Design review of a minibinder against enoyl-CoA hydratase

The starting design was a 78-residue minibinder, a helix followed by several strands, that lay edge-on against a strand of an enoyl-CoA hydratase from Actinomycetota. All structures and outcomes here came from computer prediction, and none was confirmed by experiment.

Target sequence: MADQAKFIEVFARRGLVPDGLGAWILPRLVGLQKAKELMFFAEDIPAEEALRIGLCNRVVPGDDLVAATTEWAERLAAGPTRSLMLTKWLVNRSLDVDRRTLEDNEAWAVELNSHTLDSREGLASFRERRDPIWRGF

Starting binder: GPTLEELREKLEKKGFFTPSDSGSDFDDDDVVFVIVWRDPDDDDDVYVAFIYIDDDGNVVVTFRNDDGDYDSFVFKRS

This is the structural model for those sequences.
């Protein structure tokens, strides 16, 4: 018990696995068998292993954390952020709803996005074979 | 490895910092990307950067240290 709590506590304090819901969230991130292994044996996970099993997207050396984070944040911020918000919502819901419900949710998201200037820009830039200029609305 | 304060100083010099007293608390559902740095000399000295998009469409980065302390930075559209 206490050793399993230490493993989850280490990652929860760093925000990789939330407190109190480890048995729910961890299998969704790494799969049932790896989740059981991690919770039963309470081993620390090296950053490279966390990457391999899906707990994080990237591991960076030395002082590169700020540069890598800034690069990815700036790429997102320059993108069609309303569409990205809807995509994030759909992806997260896919873990909790059946396929038919998600298809309905997707139709709603497409309708909401169709009213944005960025959806028009996406179609126009593709048609014109140029890079899009996203405005975030 | 660098401390949270050292990271804050670097980013404040670049003009990217949200005051810590306003804190950025977010749901797991808001997270888009997770980037990890680990001190090679101390397995427990880990920094995690969470990137998410807030309700206003801003991209936010939250750095957390091994004690759960954090600072957040807002990346507005360029």
């Amino acid at each position: 018990m206490a050793d399993q709590a230490k493993f989850i506590e280490v990652f929860a304090r760093r925000g990789l696995v939330p407190d109190g819901l480890g048995a729910w969230i961890l299998p969704r991130l790494v799969g049932l068998q790896k989740a059981k292994e991690l919770m039963f044996f309470a081993e620390d996970i090296p950053a490279e292993e966390a990457l391999r099993i899906g707990l994080c997207n990237r591991v960076v050396p030395g002082d590169d954390l700020v540069a890598a984070t800034t690069e990815w944040a700036e790429r997102l911020a320059a993108g069609p952020t309303r569409s990205l918000m809807l995509t994030k919502w759909l992806v997260n819901r896919s873990l909790d709803v059946d396929r038919r419900t998600l298809e309905d949710n997707e139709a709603w998201a497409v309708e909401l996005n169709s009213h944005t200037l960025d959806s028009r820009e996406g179609l126009a830039s593709f048609r014109e074979r140029r890079d899009p200029i996203w405005r975030g609305f | 490895g660098p401390t949270l304060e050292e990271l804050r100083e670097k980013l404040e010099k670049k003009g990217f910092f949200t005051p810590s007293d306003s804190g950025s608390d977010f749901d797991d559902d808001d997270v888009v990307f997770v980037i990890v740095w680990r001190d090679p000399d101390d397995d427990d000295d880990v920094y995690v950067a969470f990137i998410y998009i807030d309700d206003d469409g801003n991209v936010v980065v939250t750095f957390r240290n091994d004690d759960g302390d954090y600072d957040s930075f807002v990346f507005k559209r360029s």

The binder's V34 and V36 made backbone hydrogen bonds with the target's N57, R58 and V60. Binder residues including F33, I51, V59 and F63 covered the target's helical face from L65 to A77. At the margins, binder D30 and R38 formed salt bridges with target K88 and E48, respectively. Each trial was built on the current lead, initially this design.

Trial 1 swapped L to F at position 7, F to I at 33 and D to W at 66. L7 had grazed target V66, F33 had rested against N57, W72 and L76, and D66 had made a backbone hydrogen bond to R13. The predicted grip stayed about as it was, and the swaps were dropped. The pose shifted, with F7 reaching target L65 and V66, W66 meeting K6, and I33 losing L76. Gains and losses may have cancelled.

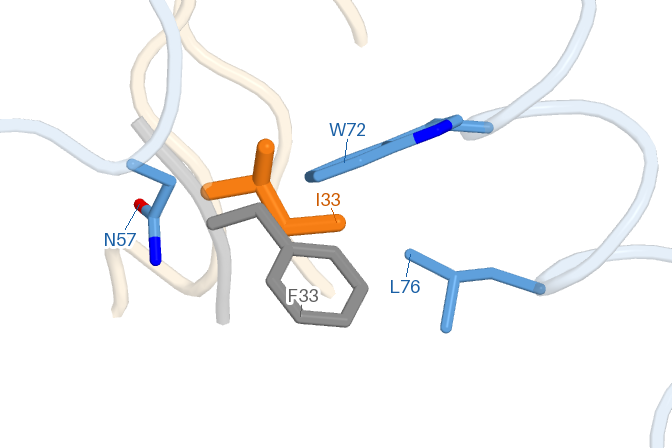
F to I at position 33 beside target N57, W72 and L76, with the old side chain gray, the new one orange and target residues blue. In every panel, a dashed line is a polar contact in that particular model; only those that persist from model to model count as bonds in the text.

Trial 2 swapped N to F at position 65, which had brushed target R13 and R14. According to the prediction, the binder held no better or worse, so the lead stood. The ring only skimmed target R14, apparently finding nowhere to bury itself.

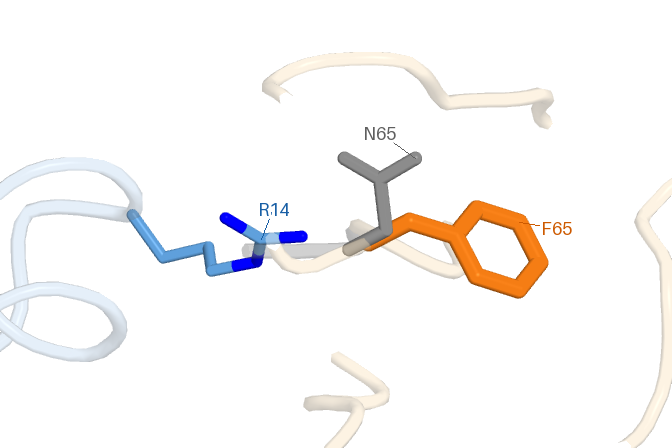
N to F at position 65, with target R14.

Trial 3 swapped V to I at position 46, D to E at 54 and V to A at 61. V46 had lacked a steady partner, D54 had grazed target M85, and V61 had leaned on T69. Variant and lead were predicted to bind about equally, and the lead stayed. The pose moved and all three new side chains made only glancing contact, suggesting that V61's packing was dispensable.

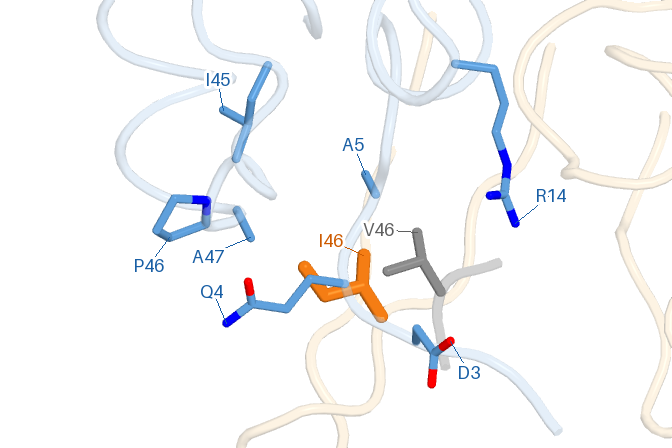
V to I at position 46, with target residues including R14 and I45.

Trial 4 swapped V to L at position 34, F to Y at 63 and G to Q at 68. V34 had touched target C56 and paired with the N57 and R58 backbone, F63 had covered L65 and T69, and G68 had skimmed R13. Once these were introduced, the modelled interaction weakened, and they were discarded. Y63 added a hydrogen bond to target T69 and Q68 found no partner. L34 reached target F7 but lost the R58 pairing as the pose shifted. Leucine may have disturbed the strand edge, though it was not tested alone.

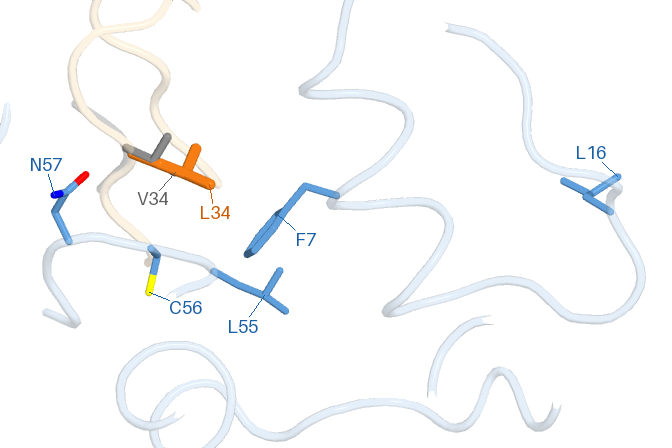
V to L at position 34, with target F7, C56 and N57.

Trial 5 swapped K to A at position 14, D to F at 29 and V to T at 46. Only D29 had held a steady contact, a backbone hydrogen bond to target N92. The predicted grip loosened, and the lead was retained. F29 kept that bond and added target W24, A14 grazed T70 and E74, and T46 stayed free. The binder's F75 slid from target T70 and A73 to A77. These contacts did not clearly explain the decline.

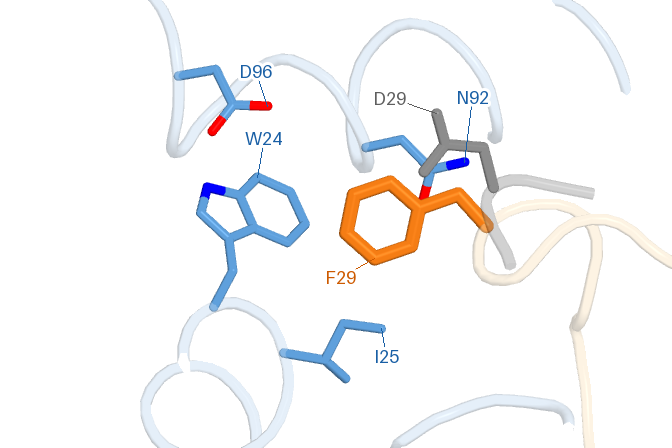
D to F at position 29, with target W24 and N92.

Trial 6 swapped K to Q at position 10, which had only brushed target D63. The prediction had the binder holding better, and this became the current lead. Q10 settled against target V66 and the binder's K14 reached T70, while F75 moved toward A77. A neutral side chain probably sat more comfortably than a charged one beside the nonpolar valine.

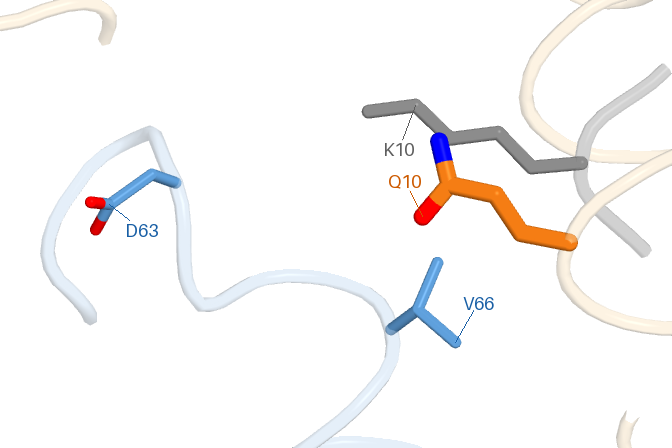
K to Q at position 10, with target D63 and V66.

Trial 7 swapped I to V at position 53, which had touched target M85 and made a backbone hydrogen bond to K88. Predicted binding matched the lead's, so the swap was not kept. V53 retained M85 but lost the bond, and the position seemed to tolerate a smaller branched residue.

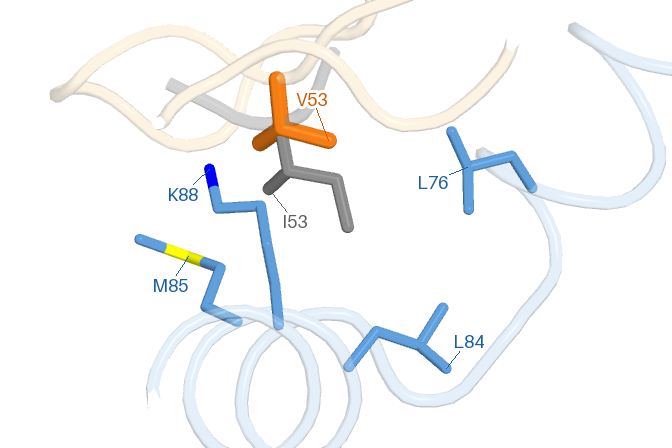
I to V at position 53, with target L76, L84, M85 and K88.

Trial 8 swapped Y to F at position 47, which had lain against target L65. The computed interaction persisted essentially unaltered, and tyrosine stayed. F47 also lay against L65, so the hydroxyl probably added little.

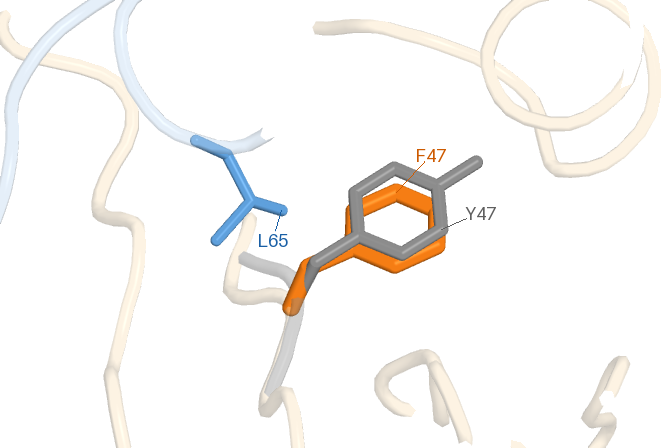
Y to F at position 47, with target L65.

Trial 9 swapped V to D at position 32, which had rested on target L76. The modelled grip tightened, making this the current lead. D32 formed a salt bridge with target K88, while the binder's D30 traded its own bridge for a backbone hydrogen bond to that lysine. Engaging K88 from both positions was apparently worth more than the small hydrophobic contact.

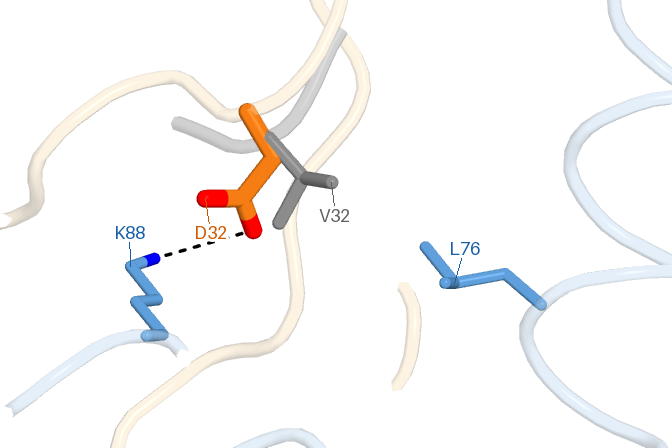
V to D at position 32, with target L76 and K88.

Trial 10 swapped F to Y at position 50, which by then touched target I8. The prediction showed no real change in hold, and the lead stood. Y50 had no steady partner, suggesting that the I8 contact mattered little.

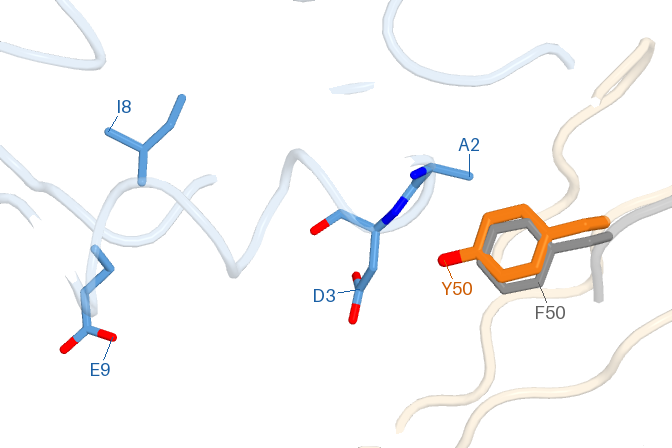
F to Y at position 50, with target I8 and E9.

Trial 11 swapped D to A at position 32, removing the acid paired with target K88. The variant was predicted to bind more weakly than the lead and was dropped. A32 merely grazed target N57 and L76, and the binder's I51 and V61 lost T69. Binder D30 resumed its bridge to K88 without making up the loss, which suggested that 32 was the better place for the charge.

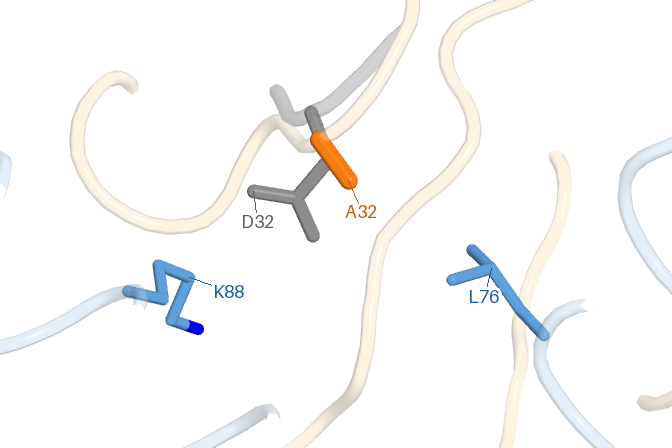
D to A at position 32, with target L76 and K88.

Trial 12 swapped F to K at position 16, R to I at 64 and R to K at 77. F16 had skimmed target E74, R64 had formed a salt bridge with E9, and R77 had brushed T81, R135 and G136. With these in place, the predicted interaction strengthened, and all three entered the lead. K16 bridged to target E74, I64 gave up E9, and K77 remained peripheral. The new charge pair was a plausible cause, but no variant isolated it.

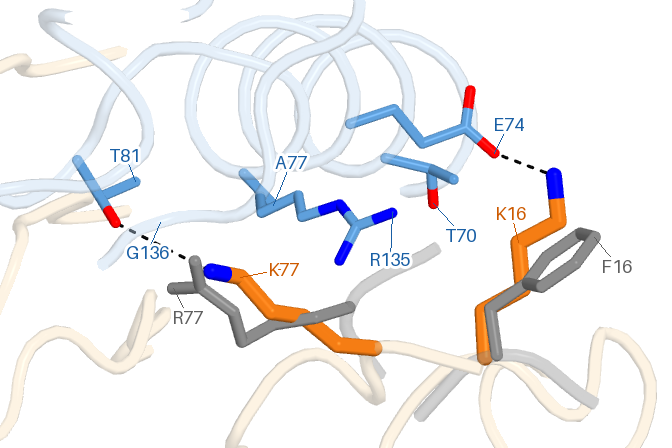
R to K at position 77 and F to K at 16, with target E74, T81, R135 and G136.

Trial 13 swapped L to F at position 7, K to H at 14 and D to N at 28. L7 had touched target L65, K14 had lain along V66 and T70, and D28 had met I25. The computed grip slackened, and the swaps were set aside. F7 added target V66, but H14 barely reached its partners and N28 had none. The binder's F17 lost target A73, and its Y47 and F63 lost L65, so thinner coverage of that helix may have been responsible.

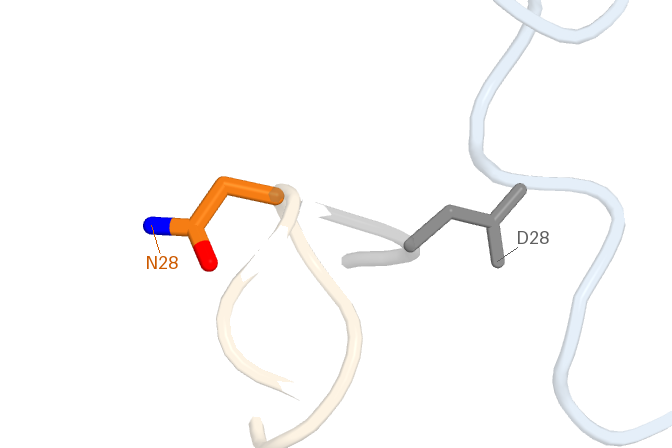
D to N at position 28, with the old binder superimposed on the new pose and no target residue near enough to draw.

Trial 14 swapped D to I at position 28, V to T at 34 and W to E at 37. D28 had touched target I25, and V34 had met F7 and C56 while pairing with the target strand. W37 had covered V60, P61, G62 and L65 and hydrogen-bonded to the G62 backbone. According to the prediction, the binder held better, and the trio joined the lead. I28 grazed target G20 and L21, T34 preserved the pairing, and E37 kept only a contact with G62. Binder D29, I35 and R38 gained target W24, L65 and V59, respectively. Removing the bulky ring may have let the strand settle, but the credit could not be divided.

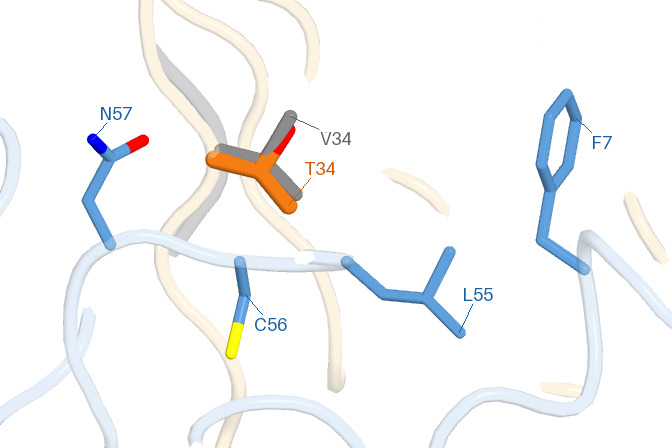
V to T at position 34, with target F7, C56 and N57.

Trial 15 swapped I to D at position 28, D to V at 32 and Y to F at 47. I28 had skimmed target G20 and L21, D32 had bridged to K88, and Y47 had lain against K6, hydrogen-bonded to its backbone. Predicted binding fell below that of the lead, which stayed. D28 returned to target I25, V32 returned to L76, and F47 touched K6 and V10. Both the salt bridge and binder D30's backbone bond to K88 vanished, a likely cost.

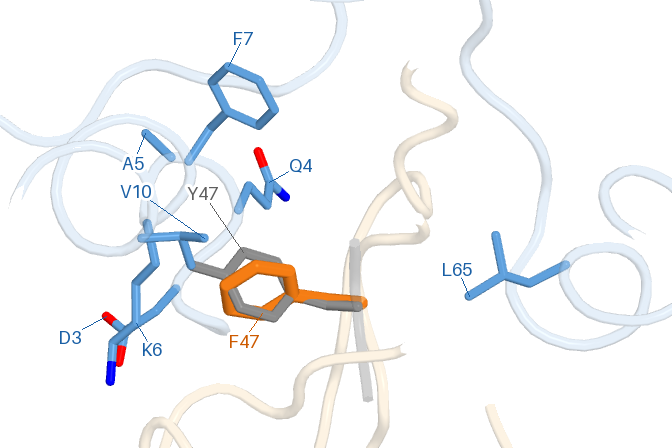
Y to F at position 47, with target K6, V10 and L65.

Trial 16 swapped only Y to F at position 47, removing the hydroxyl from the ring beside target K6. The modelled interaction remained about the same, and the swap was not adopted. F47 moved to target E9, and the binder's D66 lost its salt bridge with K6. This pointed to positions 28 and 32 as the likelier source of the previous decline.

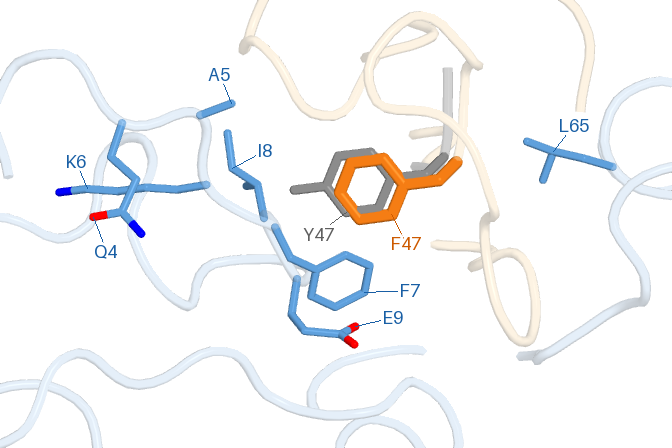
Y to F at position 47, with target K6 and E9.

Trial 17 swapped D to W at position 32, D to S at 39 and F to L at 75. D32 had paired with target K88, D39 had hydrogen-bonded to Q4, and F75 had covered A73, E74 and A77. The predicted grip loosened, and the lead was retained. In a shifted pose, W32 spread over target L76, L84 and K88, S39 lost Q4, and L75 lost A77. Extra bulk may not have replaced the salt bridge, though any of the swaps could have contributed.

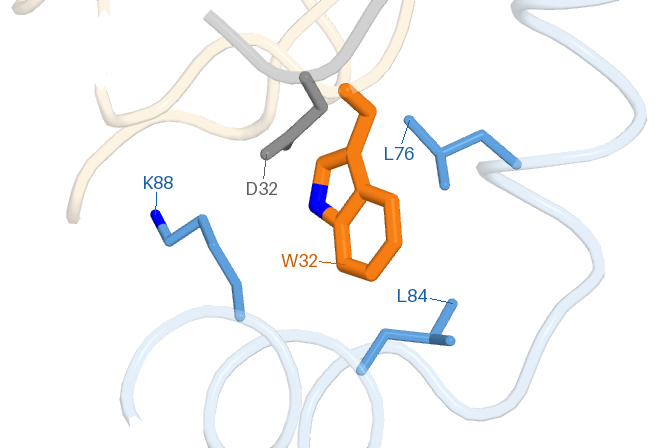
D to W at position 32, with target L76, L84 and K88.

Trial 18 swapped D to P at position 43, a loop residue without a steady partner. The prediction rated the hold no better or worse, so aspartate stayed. P43 also made no lasting contact, which probably explained the indifference.

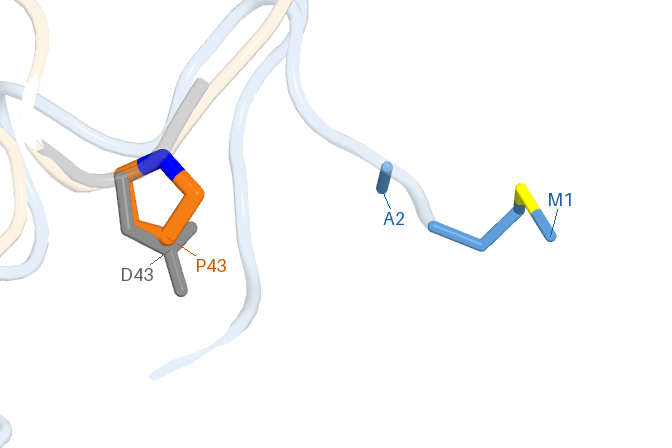
D to P at position 43, with target M1 and A2.

The best design was the lead from trial 14, predicted to bind far better than the start, with a confidently modelled interface. It carried Q10, K16, I28, D32, T34, E37, I64 and K77.

Final binder: GPTLEELREQLEKKGKFTPSDSGSDFDIDDVDFTIVERDPDDDDDVYVAFIYIDDDGNVVVTFINDDGDYDSFVFKKS

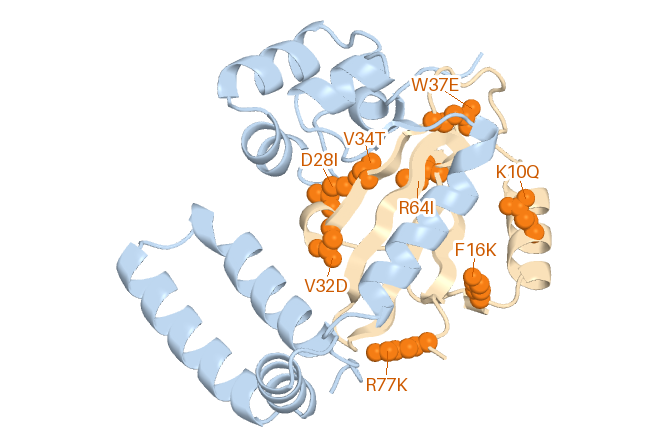
The final complex, with the target pale blue, the binder pale orange and side chains that differ from the start as orange spheres.

Overall, the predictions favored a binder strand paired with target N57, R58 and V60 through positions 34 to 38, with a small branched residue, valine or threonine, at 34. Hydrophobic side chains at binder positions 17, 33, 35, 51, 53, 59, 63 and 75 covered the target's helical face from L65 to A77, although some trimming was tolerated. Around this core, the clearest preference was for aspartate at binder 32, facing target K88. Glutamine was favored over lysine at binder 10, although its contact with target V66 was no longer evident in the final model. Binder K16 opposite target E74 arrived in a successful group of swaps, and binder R38 opposite E48 was never varied.

The predictions argued against nonpolar residues at binder 32 and, less certainly, against leucine at 34 or swaps that uncovered the target helix. An added aromatic at binder 65, hydroxyl changes at 47 and 50, and proline at 43 brought no predicted benefit.